Mutating a minibinder against the acetylase RimI

The target was ribosomal protein S18 acetylase RimI from Paenibacillus.

Target sequence: MIRLRRPALDDEAIIQLVKRELLPHSHLTASHEQLLKEIPERLKVGPTYVAVDRHNRAIGFVHVYVREGTLIIDMLAVAQDSQHRGIGRQLMRKAEQYGKYKRCAQARMMVDYGNVQAERFYERRGYRFIRFVPAVVCHEMGKKL

Starting binder, a 63-residue minibinder: MEEKYALLYRAKGGSKWRVVDVEPNPYTRKEVEKDLREYNKKLPDRFDFIKVLSSDVDWDKYR

This is the structural model for those sequences.
Amino acid sequence: MIRLRRPALDDEAIIQLVKRELLPHSHLTASHEQLLKEIPERLKVGPTYVAVDRHNRAIGFVHVYVREGTLIIDMLAVAQDSQHRGIGRQLMRKAEQYGKYKRCAQARMMVDYGNVQAERFYERRGYRFIRFVPAVVCHEMGKKL
Amino acid sequence: MEEKYALLYRAKGGSKWRVVDVEPNPYTRKEVEKDLREYNKKLPDRFDFIKVLSSDVDWDKYR
Repeated sequence: MIRLRRPALDDEAIIQLVKRELLPHSHLTASHEQLLKEIPERLKVGPTYVAVDRHNRAIGFVHVYVREGTLIIDMLAVAQDSQHRGIGRQLMRKAEQYGKYKRCAQARMMVDYGNVQAERFYERRGYRFIRFVPAVVCHEMGKKL
Repeated sequence: MEEKYALLYRAKGGSKWRVVDVEPNPYTRKEVEKDLREYNKKLPDRFDFIKVLSSDVDWDKYR
């Protein structure tokens, strides 16, 4: 089940998903502690959808925002023990629906260099490599909406 | 009038060069040399960057 984020209910789980599923691939120089402290403020920029289990606990999320007609898929994570159940695909569908409602022409995201699993996941959804971004050590990927 | 350039990158110790950017974005000489210097300064231990003539790139093989 996918619903909009409720900050008081979900933000602790979202922070743990970032810590466990995203930060191990990060090449950023800032401390992980500092990056995690900034998550609640970062989530204010646009909507966040959460995938929940039968206990209404967030087991995955996607955070997006719009910039200059482009949907930015800022963060996507699914708990490791819940992967391979189509949850990531369902979250991406919600993100792309939001982008279409906002009349975005395309969607873009950054994938940490070396995160082959994430690259393959996005490729299966029709995203393609655009560029290497040396400042953050990421591949930018994109798709027309 | 002139020569247009591209950047290629590879991981240190690797053998396969790839274009940095697949969108048509040809560099002038001044532009490419500026970015080349910046990237080699920021990432000298992890990647190699080189400039090449855009005409020397097989654009059909990127990705």

All structures and binding changes here were computed, not measured, and reflect a model's assessment of each variant's interface.

Trial 1 was Y39N in the binder's helix, where the tyrosine had rested against target P134. The variant ranked better and became the best design so far. N39 only grazed P134, so the contacts did not explain the gain.

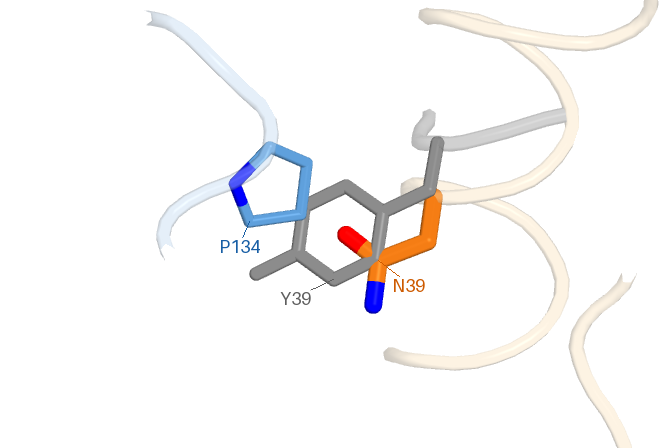
Y39N beside target P134, with the old side chain in gray, the new one in orange and target residues in blue. Each close-up shows one of several predicted models, with close polar atoms joined by dashes; the text follows the consensus of the predictions, so the two can differ.

Trial 2 combined Y9D and R46H. Y9, on the binder's first strand, had packed against target F132 and hydrogen-bonded to H139, while loop residue R46 had hydrogen-bonded to target H27. The pair was predicted to be severely damaging and was dropped. The model could not place this variant reliably. Losing the aromatic ring, the arginine's reach or both may have been responsible.

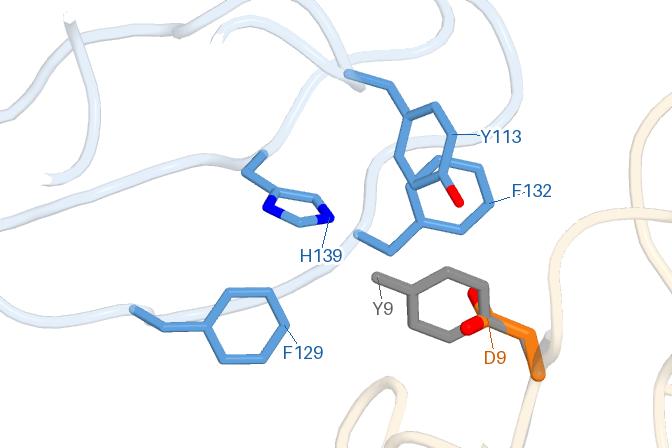
Y9D, overlaid on the earlier design's pose, with target Y113, F129, F132 and H139.

Trial 3 made R18I, in a loop that lay against target F129, and F49Y, on the second strand against target F132 and P134. The variant was less likely to bind, by the model, and was set aside. Its pose was uncertain. Isoleucine may have been too short to reach F129, or the added hydroxyl may have suited a nonpolar patch poorly.

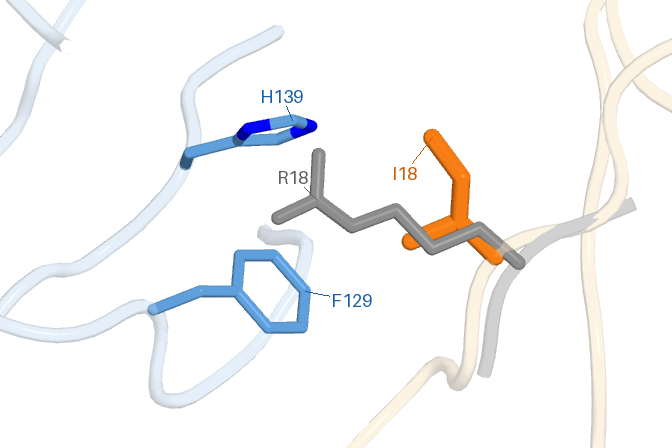
R18I with target F129 and H139.

Trial 4 tested L43Y, at a loop leucine that touched target P134. It was expected to reduce affinity, so leucine stayed. The tyrosine hydrogen-bonded to the backbone of target P134 and A135 and packed against both, as well as V137. These added contacts gave no obvious reason for the poorer result.

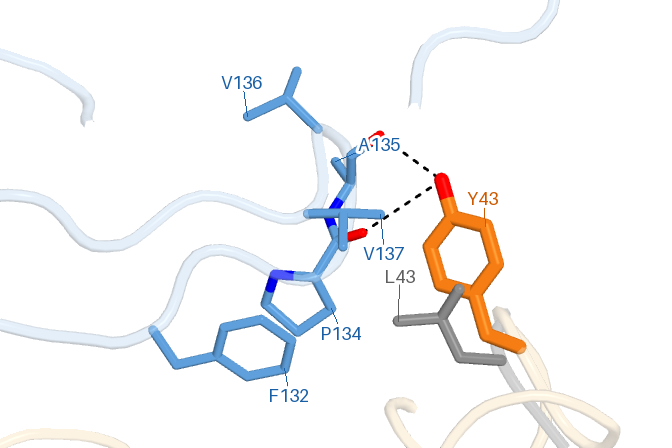
L43Y with target F132, P134, A135, V136 and V137.

Trial 5 paired two loop mutations, K16R and V22T. K16 had no lasting target contact, whereas V22 lay against target F129 and I130 and shared a backbone hydrogen bond with I130. Predicted binding improved, and both were carried forward. R16 stayed out of contact. T22 kept the valine's interactions and added a hydrogen bond to the I130 backbone. Threonine offers a hydroxyl on a valine-like shape, a plausible source of the gain, though it was not tested alone.

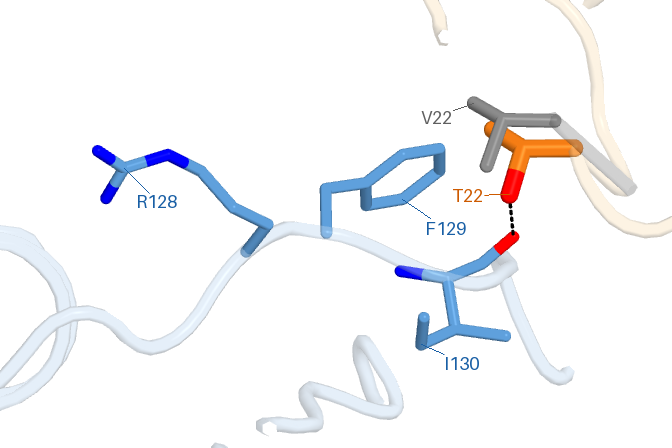
V22T with target R128, F129 and I130.

Trial 6 brought together V19L, E38K, N39W and L43Y. Loop residue V19 had brushed target F129, and helix residue E38 had no stable contact. N39 now lay against target P134, and L43 against F132 and P134. The set was predicted to be advantageous and became the best design so far.

W39 covered target P134 and A135, Y43 hydrogen-bonded to the P134 backbone and packed on P134 and V137, and K38 made no stable contact. The backbone hydrogen bond to target F132 passed from binder V20 to L19. V20 gained packing on P134 and Y9 on target Y113, while T22 lost its F129 packing and its backbone pairing with I130. Aromatic rings stack well on proline, so W39 and Y43 may have worked together, but no single mutation could be credited. Since L43Y alone had ranked worse, its value may depend on its surroundings.

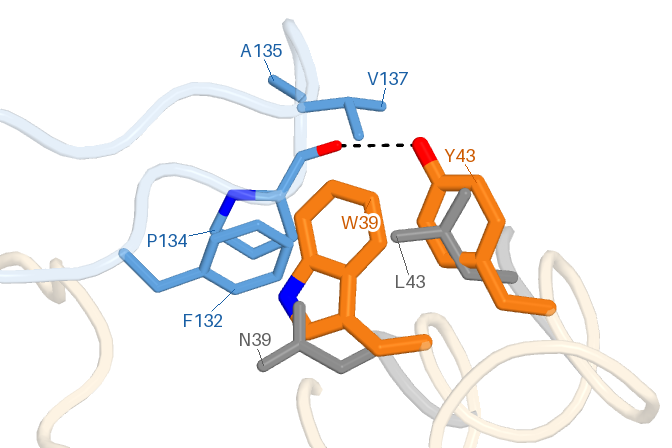
L43Y and N39W with target F132, P134, A135 and V137.

Trial 7 introduced L19R and K42L. L19 held the backbone hydrogen bond to target F132, and K42, in the helix, only skimmed target A135. The variant ranked far worse and was not kept. R19 preserved the backbone bond, and L42 had no lasting contact. A positive charge near target R131 might have been unfavorable, but the contacts did not settle the cause.

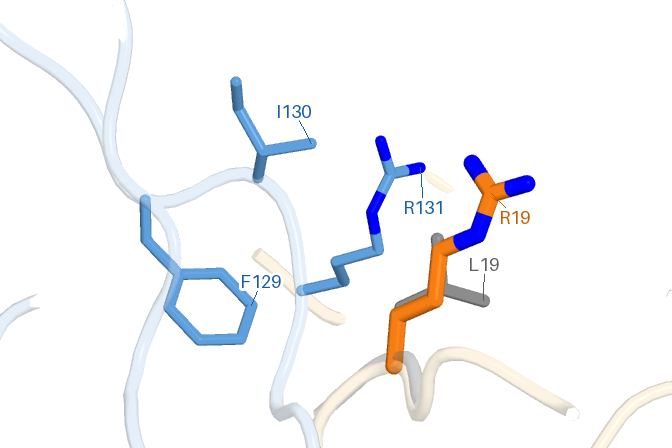
L19R with target F129, I130 and R131.

Trial 8 combined A11P, at a first-strand position that grazed target Y113, with P24E, in a loop with no steady target contact. The pair was expected to enhance affinity and was retained. P11 still only grazed Y113, and E24 gained no partner. Moving a proline can alter backbone shape, so the effect may have been indirect.

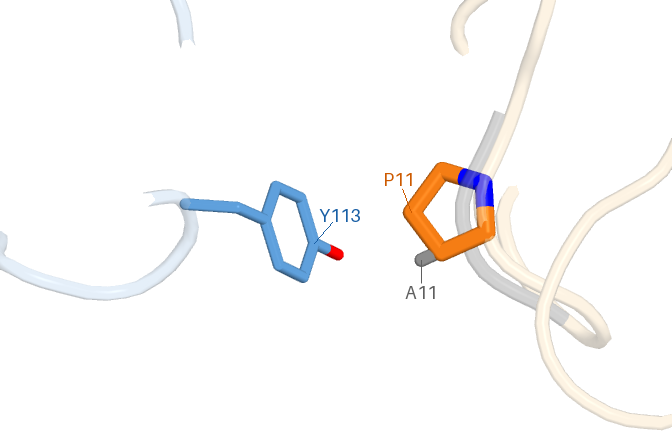
A11P with target Y113.

Trial 9 was D21S. This loop aspartate had formed a salt bridge with target R131 in the starting design but no longer had a stable contact. By the model, the variant was more likely to bind, and it became the best design so far. S21 had no stable contact either, leaving the improvement unexplained.

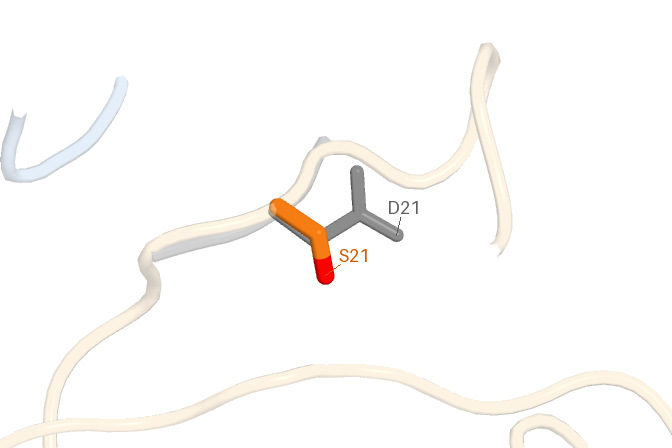
D21S, with no target residue close enough to draw.

Trial 10 tested R10K, at a first-strand residue that did not engage the target. It was predicted to be tolerated, with no real gain, and was not adopted. Lysine kept the charge and likewise found no partner.

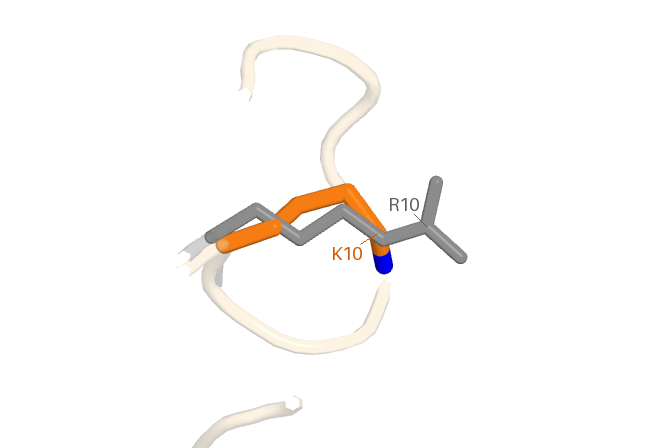
R10K, with no target residue within drawing range.

Trial 11 made L19K, at the residue backbone-bonded to target F132, and F47Y, at a second-strand ring nestled against target Y113, F132 and V137. The pair was predicted to impair binding sharply and was discarded. No reliable pose emerged. A hydroxyl may have been costly in that hydrophobic cluster, and position 19 had again received a positive charge, but the two effects could not be separated.

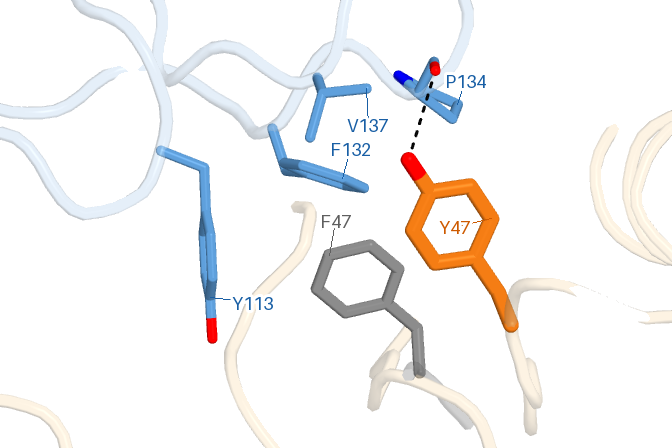
F47Y with target Y113, F132, P134 and V137.

Trial 12 was Y9W. The tyrosine had packed against target Y113 and F132 and hydrogen-bonded to H139. A large drop in affinity was predicted, so Y9 remained. Tryptophan touched all three residues but lost the hydrogen bond. This suggested that the site needed tyrosine's hydroxyl, its smaller ring or both.

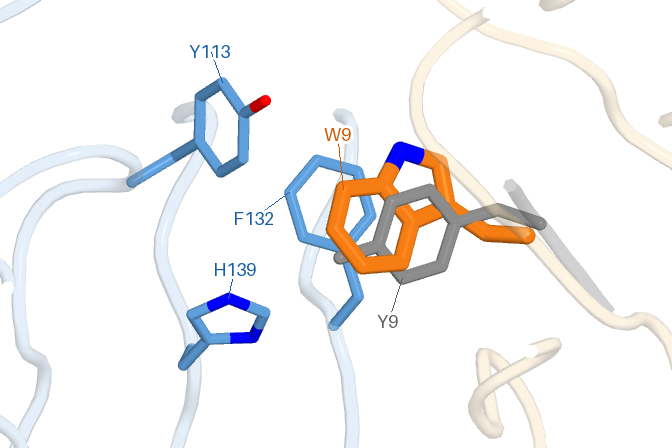
Y9W with target Y113, F132 and H139.

Trial 13 paired R18F and V20K. In this binder loop, R18 had leaned on target F129, and V20 on F132 and P134. The variant ranked much worse and was left behind. The model found no dependable placement for it. Lysine may have put a charge against a nonpolar surface, although replacing R18, as in trial 3, could also have contributed.

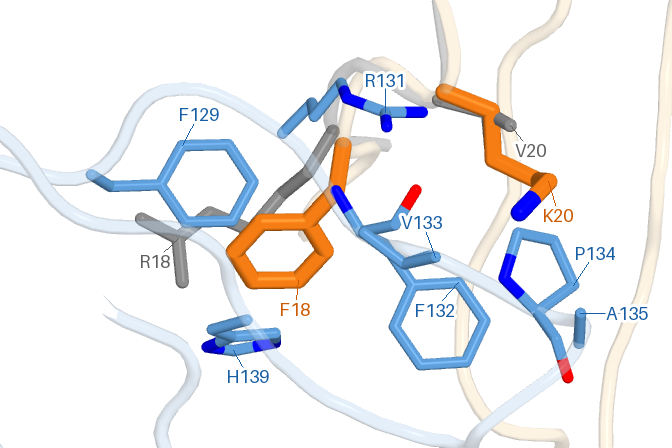
R18F and V20K, overlaid on the earlier design's pose, with target F129, R131, F132, V133, P134, A135 and H139.

Trial 14 combined R29K in the helix with D60E in a loop, neither position having a lasting target contact. Predicted binding was essentially unchanged, and the best design so far stood. Both new residues kept their charges and stayed off the interface.

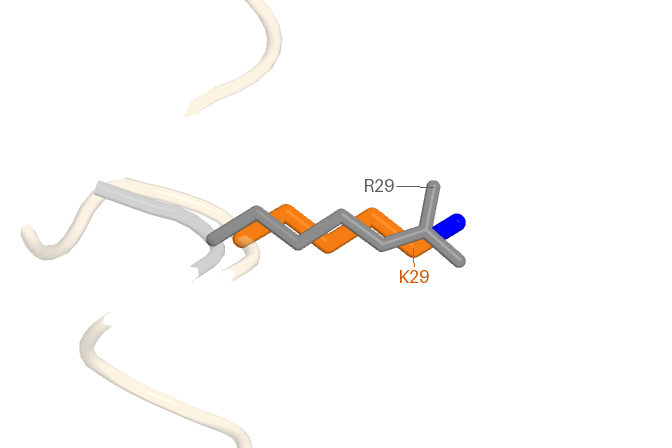
R29K, with no target residue near enough to show.

Trial 15 tested S55K, at a loop serine without a steady target contact. It ranked about the same and was not kept. The lysine made no contact either, so its added charge apparently mattered little.

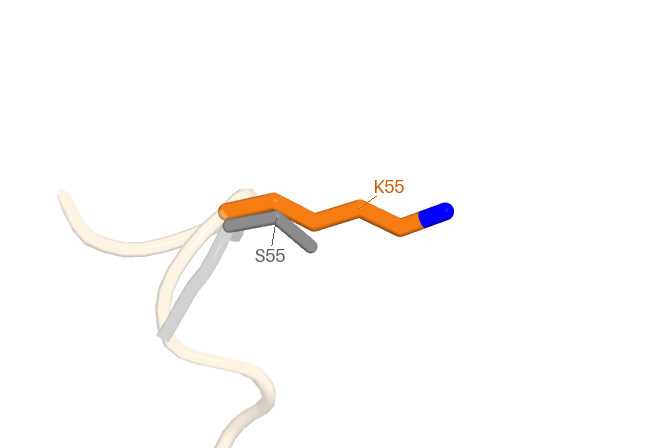
S55K, with no target residue close enough to draw.

Trial 16 joined R10K with the loop mutation S54T, both at positions off the interface. The pair was predicted to be neutral and was not carried forward. Neither conservative replacement picked up a stable contact.

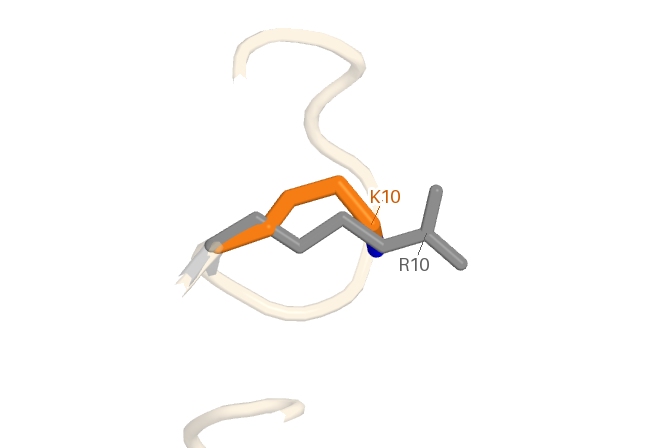
R10K, with no target residue near enough to show.

Trial 17 made D60E alone, at the loop aspartate that had no target partner. Expected affinity hardly moved, and D60 stayed. The longer glutamate did not engage the target, consistent with trial 14.

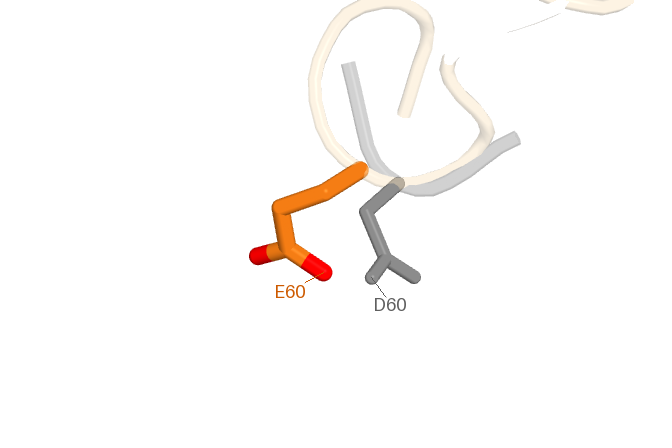
D60E, with no target residue within drawing range.

Trial 18 combined Y9F, L19M, Y43E and R46Q. The original residues had hydrogen-bonded to target H139, the F132 backbone, the P134 backbone and H27, respectively, and both tyrosines had also supplied packing. The set was predicted to be highly damaging and was rejected. Its pose could not be trusted. Losing the Y9 hydroxyl, the Y43 ring and the R46 guanidinium together probably removed too much support, though the individual costs were unknown.

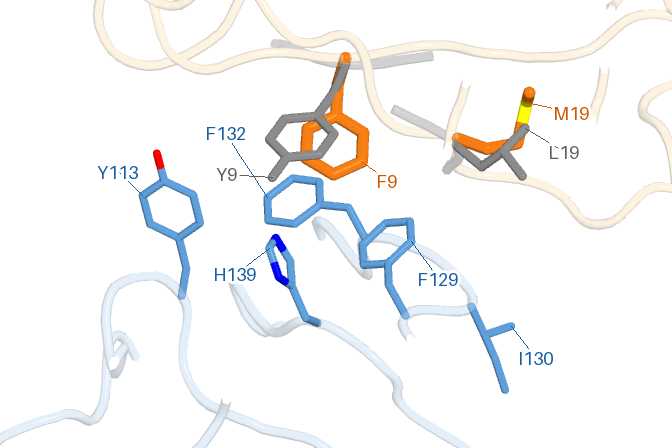
Y9F and L19M, overlaid on the earlier design's pose, with target Y113, F129, I130, F132 and H139.

The best design overall came from trial 9. It carried A11P, K16R, V19L, D21S, V22T, P24E, E38K, Y39W and L43Y, ranked far better than the start, and had a confidently predicted interface.

Final binder sequence: MEEKYALLYRPKGGSRWRLVSTEENPYTRKEVEKDLRKWNKKYPDRFDFIKVLSSDVDWDKYR

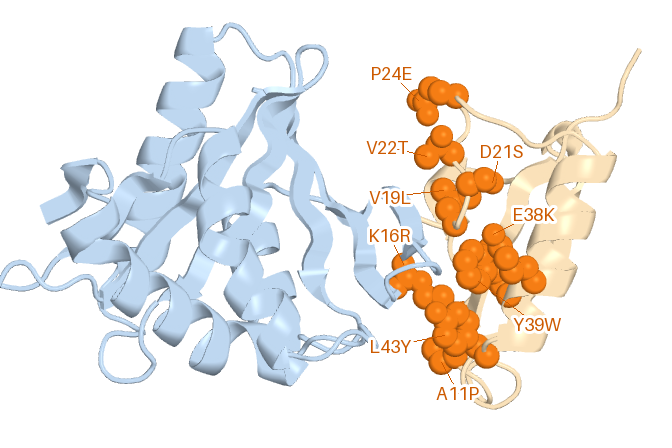
The final complex, with the target in pale blue, the binder in pale orange and side chains that differ from the start as orange spheres.

The predictions favored a binder that covered target F132 and the neighboring P134 loop with aromatic and nonpolar side chains. Binder F47 and F49 lay against F132, V20 spanned F132 and P134, and W39 and Y43 covered the loop, with Y43 also bonding to its backbone. The clearest single preference was for tyrosine over tryptophan at binder position 9, where it packed on target Y113 and F132 and hydrogen-bonded to H139. Around this core, the L19 backbone paired with target F132, R18 rested on F129, T22 on R131, and R46 hydrogen-bonded to H27. Binder R63 remained near target R128, an untested like-charge pairing.

The predictions disfavored replacing Y9. They also disfavored variants with a positive charge at binder position 19 or 20, an added hydroxyl at 47 or 49, or a replacement of R18 or R46, although these changes were tested only in combinations. Mutations at 10, 29, 54, 55 and 60 made little predicted difference. Extra contacts were no guarantee of a better rank, as L43Y showed when made alone.